Designing a minibinder against an Agaricales DUF6741 domain-containing protein

Target, the DUF6741 domain-containing protein (possibly one domain of it): MPHLTGLNQHPFSTFRQIRFKRKGAFSAGVTLAEAQAHIRLSHNDHYTIYDLNADGRGTIHLSVTWNGYPQMAYQIPLDSRTGRFSLETLARRISRACVHYLQSNGIPVARDRIELHHIEEVTHGVWQPMLRAI

Starting binder: MRTIRITVDSSDSLAVMKRAAEVYDANPDADAVEAEASDGTVYRIEIGEEGELMLYVIRPPRRRR

Predicted complex (target, then binder):
Amino acid sequence: MPHLTGLNQHPFSTFRQIRFKRKGAFSAGVTLAEAQAHIRLSHNDHYTIYDLNADGRGTIHLSVTWNGYPQMAYQIPLDSRTGRFSLETLARRISRACVHYLQSNGIPVARDRIELHHIEEVTHGVWQPMLRAI
Amino acid sequence: MRTIRITVDSSDSLAVMKRAAEVYDANPDADAVEAEASDGTVYRIEIGEEGELMLYVIRPPRRRR
Repeated sequence: MPHLTGLNQHPFSTFRQIRFKRKGAFSAGVTLAEAQAHIRLSHNDHYTIYDLNADGRGTIHLSVTWNGYPQMAYQIPLDSRTGRFSLETLARRISRACVHYLQSNGIPVARDRIELHHIEEVTHGVWQPMLRAI
Repeated sequence: MRTIRITVDSSDSLAVMKRAAEVYDANPDADAVEAEASDGTVYRIEIGEEGELMLYVIRPPRRRR
């Protein structure tokens, strides 16, 4: 039984993910352009800063990668007032960081051709966006 | 324009960003932080329009590390 207690910290745990689903849509995914255009999202008020393991300033770190390009880190404020934050605001700020990353690396893909599906926590308070070209 | 220059004992951009955030806490009026990583990479960190800390490379890592 070498993996029951050591492989995954907790057998019932999954990696934390937060999906971005447009209000009324069947499936998750918004383009970076949609995220910046104040598109309405399902479950906008569902999450707390504790769900994201935010630091004492109410911020998270975003680790952005694209195939063949260096990983870069960003800090994203959640602007929580009561411990809850706006998922629409988070998606917009993630999109701004992702666009900054793409532009800084000279990656010639338009923001309406890149989908943000979810973020996944890779370590405490550090999240990686799942992006794909469409 | 006030740019604060620091050295970070890591080549990991996350470590650089965390150190830059501390510098901004102590120096909220700074226009930028420039951080040299242990591999010679120089990063620039600026505050985005919505309060993000944005990081980009202004000098690539040394080839020999």

Nothing here rests on measurement, as every structure and every effect on binding was predicted.

The first trial changed the binder's Asp25→Asn, Glu52→Trp and Tyr56→Glu. Of this variant and the running best, still the starting design, the better predicted binder was the running best, by far. Asp25, on helix 1, had formed a salt bridge with target Arg57. On strand 4, Glu52 had bridged to target Arg96 and Tyr56 had rested against target His100. The variant had no reliable bound structure, perhaps because neutral side chains cannot sustain salt bridges.

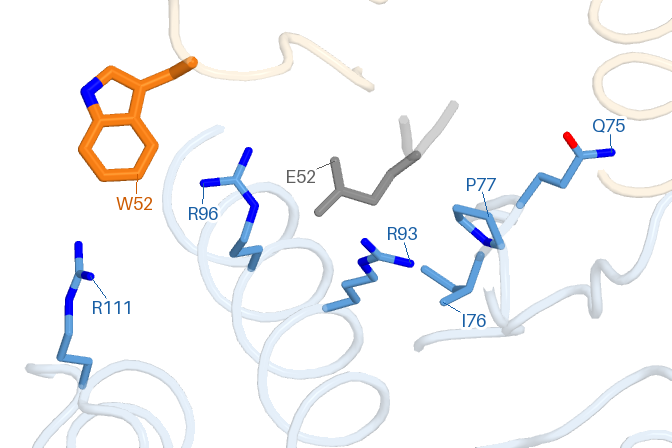
Glu52→Trp near target Ile76, Arg93 and Arg96, with the old side chain gray, the new one orange and target residues blue. In every panel, a dashed line is a polar contact in that particular model; the text counts only contacts that most of the models share.

Following Leu14→Phe, Glu50→Asp and Leu55→Ala, the binder was predicted to bind much more weakly. Leu14, on helix 1, had nestled against target His61, Ala73 and Val126, loop residue Glu50 had paired with target Arg92 and Arg93, and Leu55, on strand 4, had met target Met72. No dependable complex emerged to show whether added bulk or shortened reach mattered more.

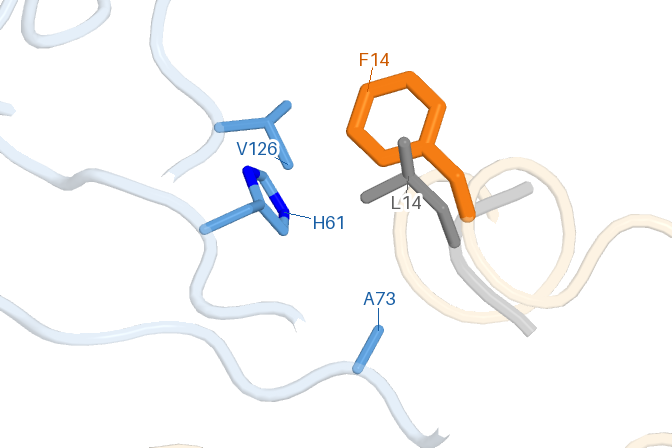
Leu14→Phe beside target His61, Ala73 and Val126.

Lys18→Phe, Leu55→Lys and Tyr56→His came next, and severely impaired predicted binding. Lys18, on helix 1, had lain against target His61. Placing a charge at position 55, beside the target's nonpolar Met72, may have been costly, but the change was not isolated and the variant's placement was uncertain.

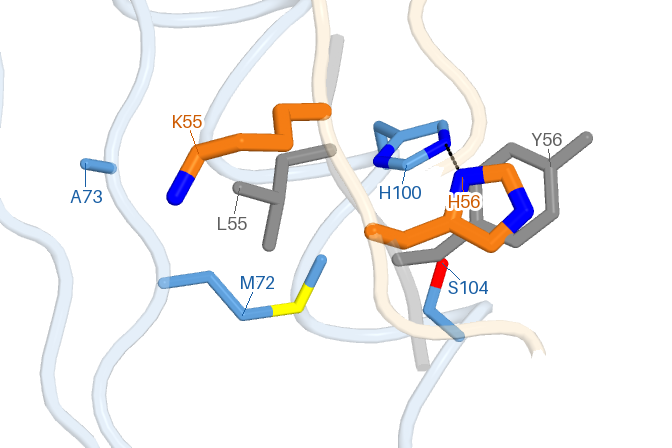
Tyr56→His and Leu55→Lys with target Met72, Ala73, His100 and Ser104.

Next to the running best, the variant with Ser13→Leu, Glu52→Gln and Leu53→Val was predicted to bind far worse. Ser13, on helix 1, had hydrogen-bonded to the backbone of target Ala73, and Leu53, on strand 4, had paired backbone to backbone with target Gln75. No convincing complex formed. Losing the serine hydroxyl or the glutamate charge could have been responsible.

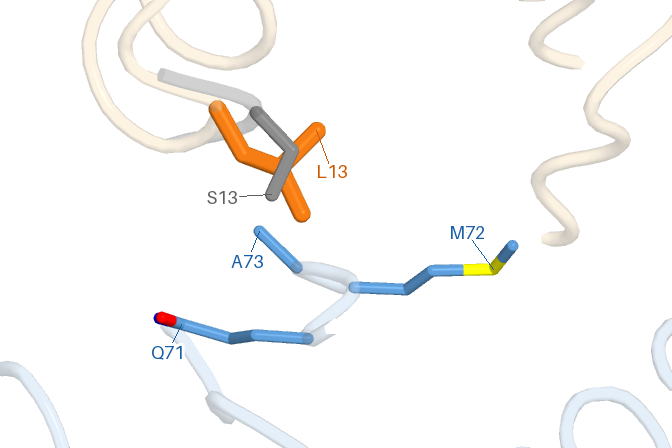
Ser13→Leu near target Gln71, Met72 and Ala73.

Ser13→Tyr, Met17→Tyr and Tyr56→Asp made for a much poorer predicted binder. Flexible Met17, on helix 1, had fitted against target His61, Ala73, Tyr74 and Gln75. Rigid rings at positions 13 and 17 may have crowded that strand surface, though the model was too uncertain to tell.

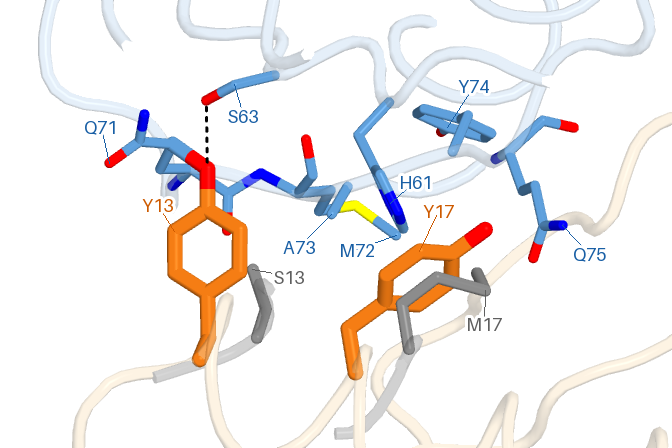
Met17→Tyr and Ser13→Tyr with target His61 and Gln71 through Gln75.

With Leu14→Arg, Ala21→Leu and Glu50→Ser, the modelled binder held the target far less firmly. Ala21, on helix 1, had only grazed target Gln75. The other changes put a charge into a largely nonpolar patch and removed the acid facing target Arg92 and Arg93. Either might explain why no clear binding arrangement was found.

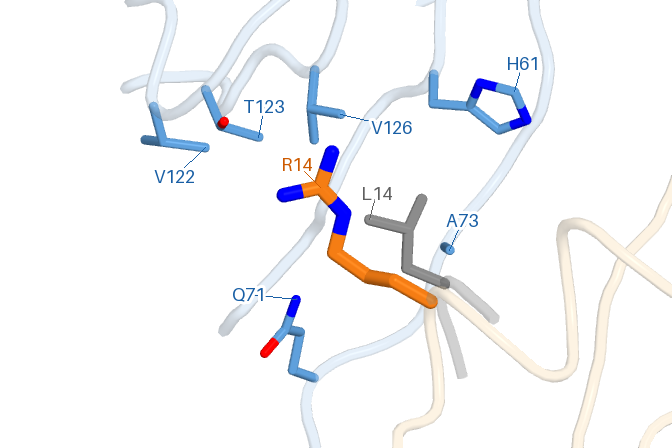
Leu14→Arg near target His61, Ala73 and Val126.

The seventh trial made only Leu55→Ile. Of the two designs, the running best was the far better predicted binder. Leucine had touched target Met72, whereas the isoleucine variant could not be placed reliably. Isoleucine is similarly nonpolar and merely branches closer to the backbone, so the contacts did not explain so large a loss.

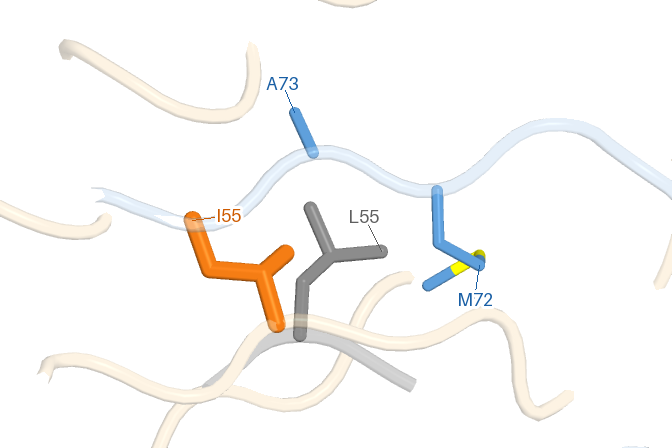
Leu55→Ile beside target Met72 and Ala73.

Following Tyr56→Thr, the binder was predicted to bind more strongly, and this variant became the running best. Where the tyrosine ring had leaned on target His100, threonine hydrogen-bonded to it. A short hydroxyl side chain apparently suited the histidine, and threonine also sits comfortably in strands.

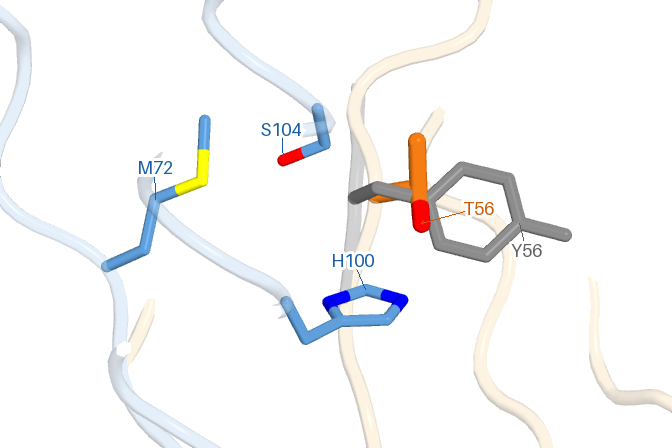
Tyr56→Thr with target Met72, His100 and Ser104.

The combination of Asp25→Glu, Gly48→Arg and Glu49→Phe sharply impaired predicted binding. Gly48, on strand 3, had brushed target Arg96, and loop residue Glu49 had formed a salt bridge with it. Removing an acid and adding a positive charge there plausibly repelled the target, but no trustworthy structure was available to check.

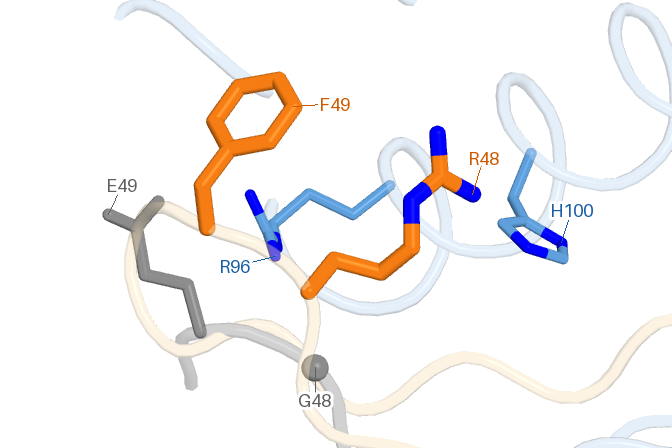
Glu49→Phe and Gly48→Arg near target Arg96 and His100.

Next to the running best, the Glu22→Asp, Asp25→His and Met54→Phe variant was predicted to bind better, and it was carried forward. On helix 1, Glu22 had lacked a steady partner, but Asp22 took over the salt bridge to target Arg57. His25 stayed against that arginine and hydrogen-bonded to target Gln75. On strand 4, Met54 had touched target Tyr74, Arg96, Ala97 and His100, while Phe54 kept just the rings of Tyr74 and His100, suitable neighbours for an aromatic side chain. Binder Ser13 and Tyr43 gained contact with target Met72, while Thr56 lost its hydrogen bond. No single change could be credited.

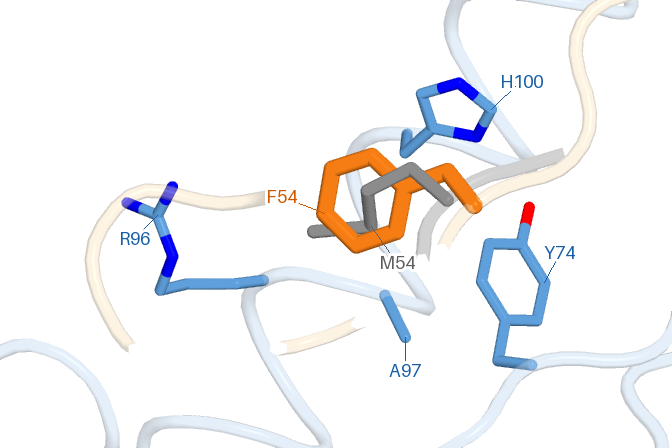
Met54→Phe among target Tyr74, Arg96, Ala97 and His100.

Relative to the running best, Arg59→Lys gave a roughly equivalent predicted binder, and it was not kept. Neither side chain at this strand 4 position steadily touched the target, and the charge was preserved, which probably explained the indifference.

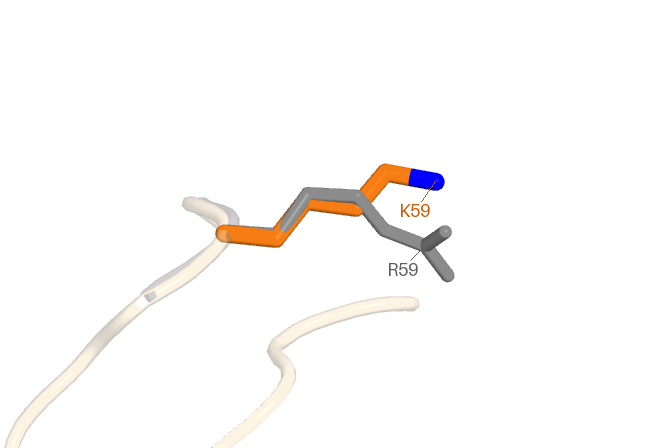
Arg59→Lys, with no target residue near enough to be drawn.

With His25→Phe, Glu52→Asp and Val57→His, the binder was expected to hold the target far less firmly. Binder Val57, on strand 4, had only skimmed target Met72. Phenylalanine could not reproduce His25's hydrogen bond, and the shorter aspartate may have fallen short of target Arg96. The variant's position remained unresolved.

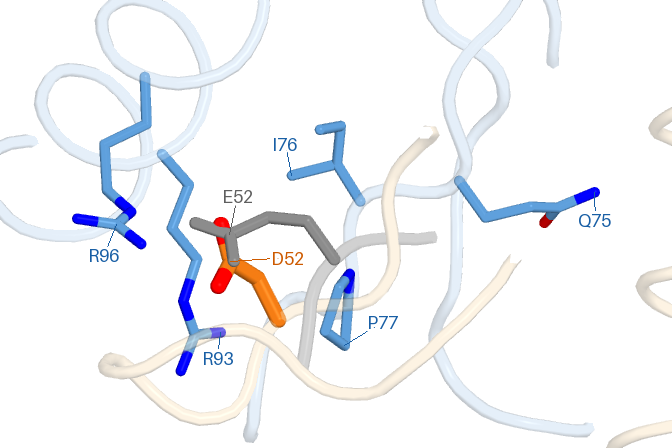
Glu52→Asp near target Ile76, Arg93 and Arg96.

Between the Ala21→Leu, Glu52→Ala and Phe54→Trp variant and the running best, the better predicted binder was the running best, by a wide margin. Alanine gave up Glu52's charge and reach, and tryptophan may have been too large for the space by target Tyr74 and His100. With no credible complex, these remained guesses.

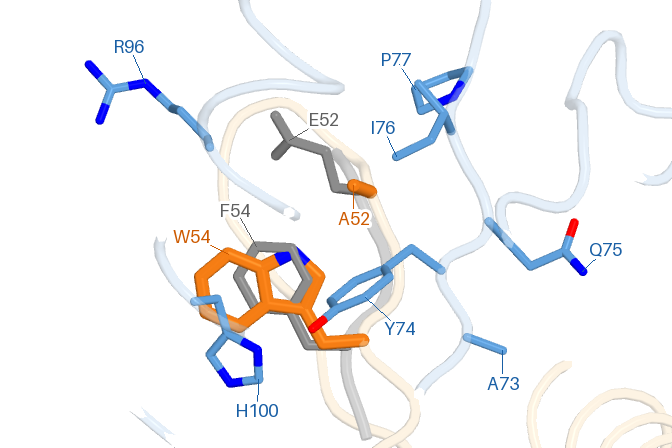
Phe54→Trp and Glu52→Ala with target Tyr74, Ile76, Arg96 and His100.

Following Asp12→Ser, Ala21→Gly and Leu55→Ile, the binder was predicted to bind more strongly, and it became the running best. Loop residue Asp12 had grazed target Gln71, whereas Ser12 had no steady contact. Gly21 lightly touched target Arg57 and Gln75. Ile55 kept target Met72 and added Tyr74, extending the nonpolar contact. Binder Met17 and Phe54 also gained packing, though His25 lost its hydrogen bond to Gln75 and Glu49 its salt bridge. Since Leu55→Ile alone had done badly earlier, its effect seemed to depend on the surrounding sequence.

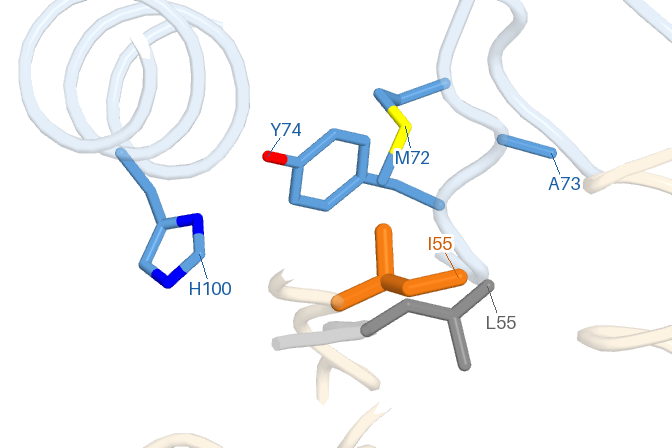
Leu55→Ile with target Met72, Ala73, Tyr74 and His100.

The single change Gly21→Asp hardly moved predicted binding, and it was not kept. Where glycine had made only glancing contact, aspartate formed a salt bridge with target Arg57 and a hydrogen bond with target Gln75. It also approached target Asp55, and repulsion between like charges may have cancelled the gains.

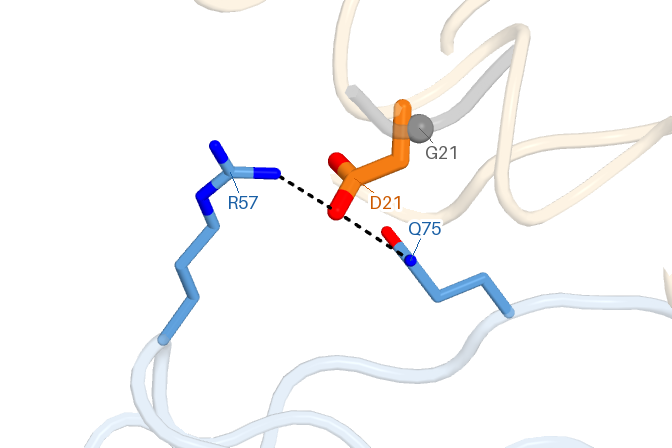
Gly21→Asp beside target Arg57 and Gln75.

Next to the running best, the variant with only Glu52→Trp was predicted to bind far worse. Glutamate had lain along target Ile76, Arg93 and Arg96, pairing its charge with Arg96, while the variant found no dependable placement. This isolated change suggested that the site needed a long, slender acid, in keeping with the earlier variants at this position.

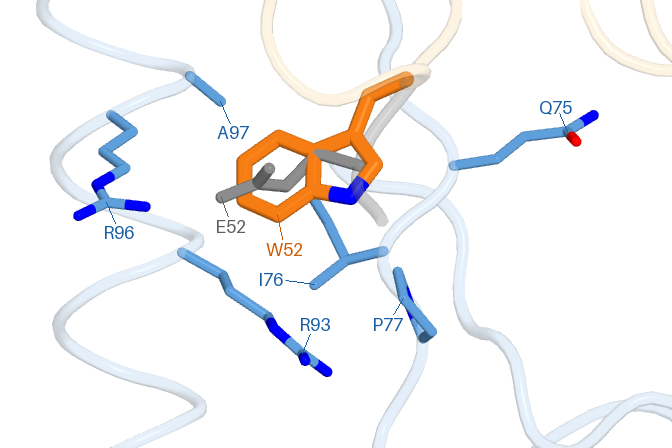
Glu52→Trp among target Ile76, Arg93, Arg96 and Ala97.

Relative to the running best, Leu14→Ile, Lys18→Phe and Glu52→Lys made a much poorer predicted binder, with no well-defined complex. The helix changes altered side chains that had touched target His61, and Lys52 put a positive charge where glutamate had faced the target's arginines. Repulsion was a likely contributor, although it was not tested alone.

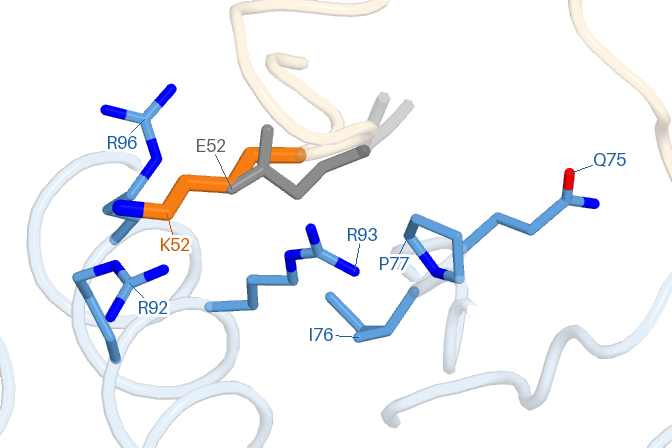
Glu52→Lys near target Arg92, Arg93 and Arg96.

The overall best came from the fourteenth trial and was predicted to bind far better than the start, with a confidently modelled interface. It carried Asp12→Ser, Ala21→Gly, Glu22→Asp, Asp25→His, Met54→Phe, Leu55→Ile and Tyr56→Thr.

Final binder: MRTIRITVDSSSSLAVMKRAGDVYHANPDADAVEAEASDGTVYRIEIGEEGELFITVIRPPRRRR

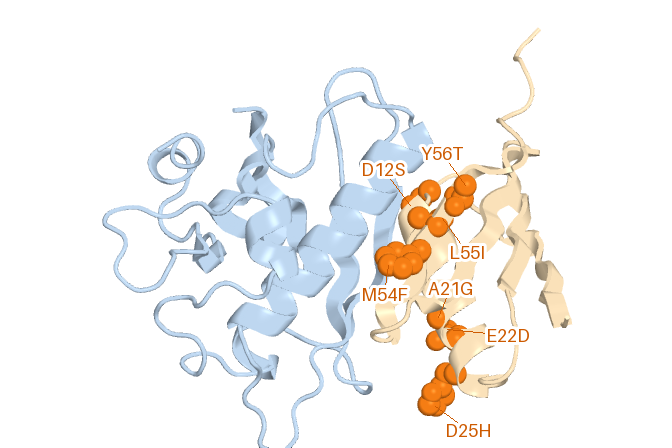
The final complex, with the target pale blue, the binder pale orange and side chains differing from the start as orange spheres.

For this target, the predictions favor acids facing its arginines: binder Glu50 at Arg92 and Arg93, Glu52 at Arg96, and Asp22, assisted by His25, at Arg57. Along the target's strands, they favor binder Ser13 hydrogen-bonding to the Ala73 backbone, Leu14, Met17 and Lys18 covering His61 and its surroundings, and Leu53 pairing with the Gln75 backbone. Nonpolar Phe54, Ile55 and Val57, together with Tyr43, suited the surface around target Met72, Tyr74 and His100, though isoleucine did so only in the later sequence. Threonine was preferred to tyrosine at binder position 56, even though its hydrogen bond did not persist.

The predictions argue most directly against replacing Glu52 with tryptophan, and every other replacement there also appeared in a much weaker modelled binder. On evidence from combined changes only, they also discourage bulky residues at binder positions 13, 14, 17 and 21, loss of the acid at 50, and positive charge near the target's arginines.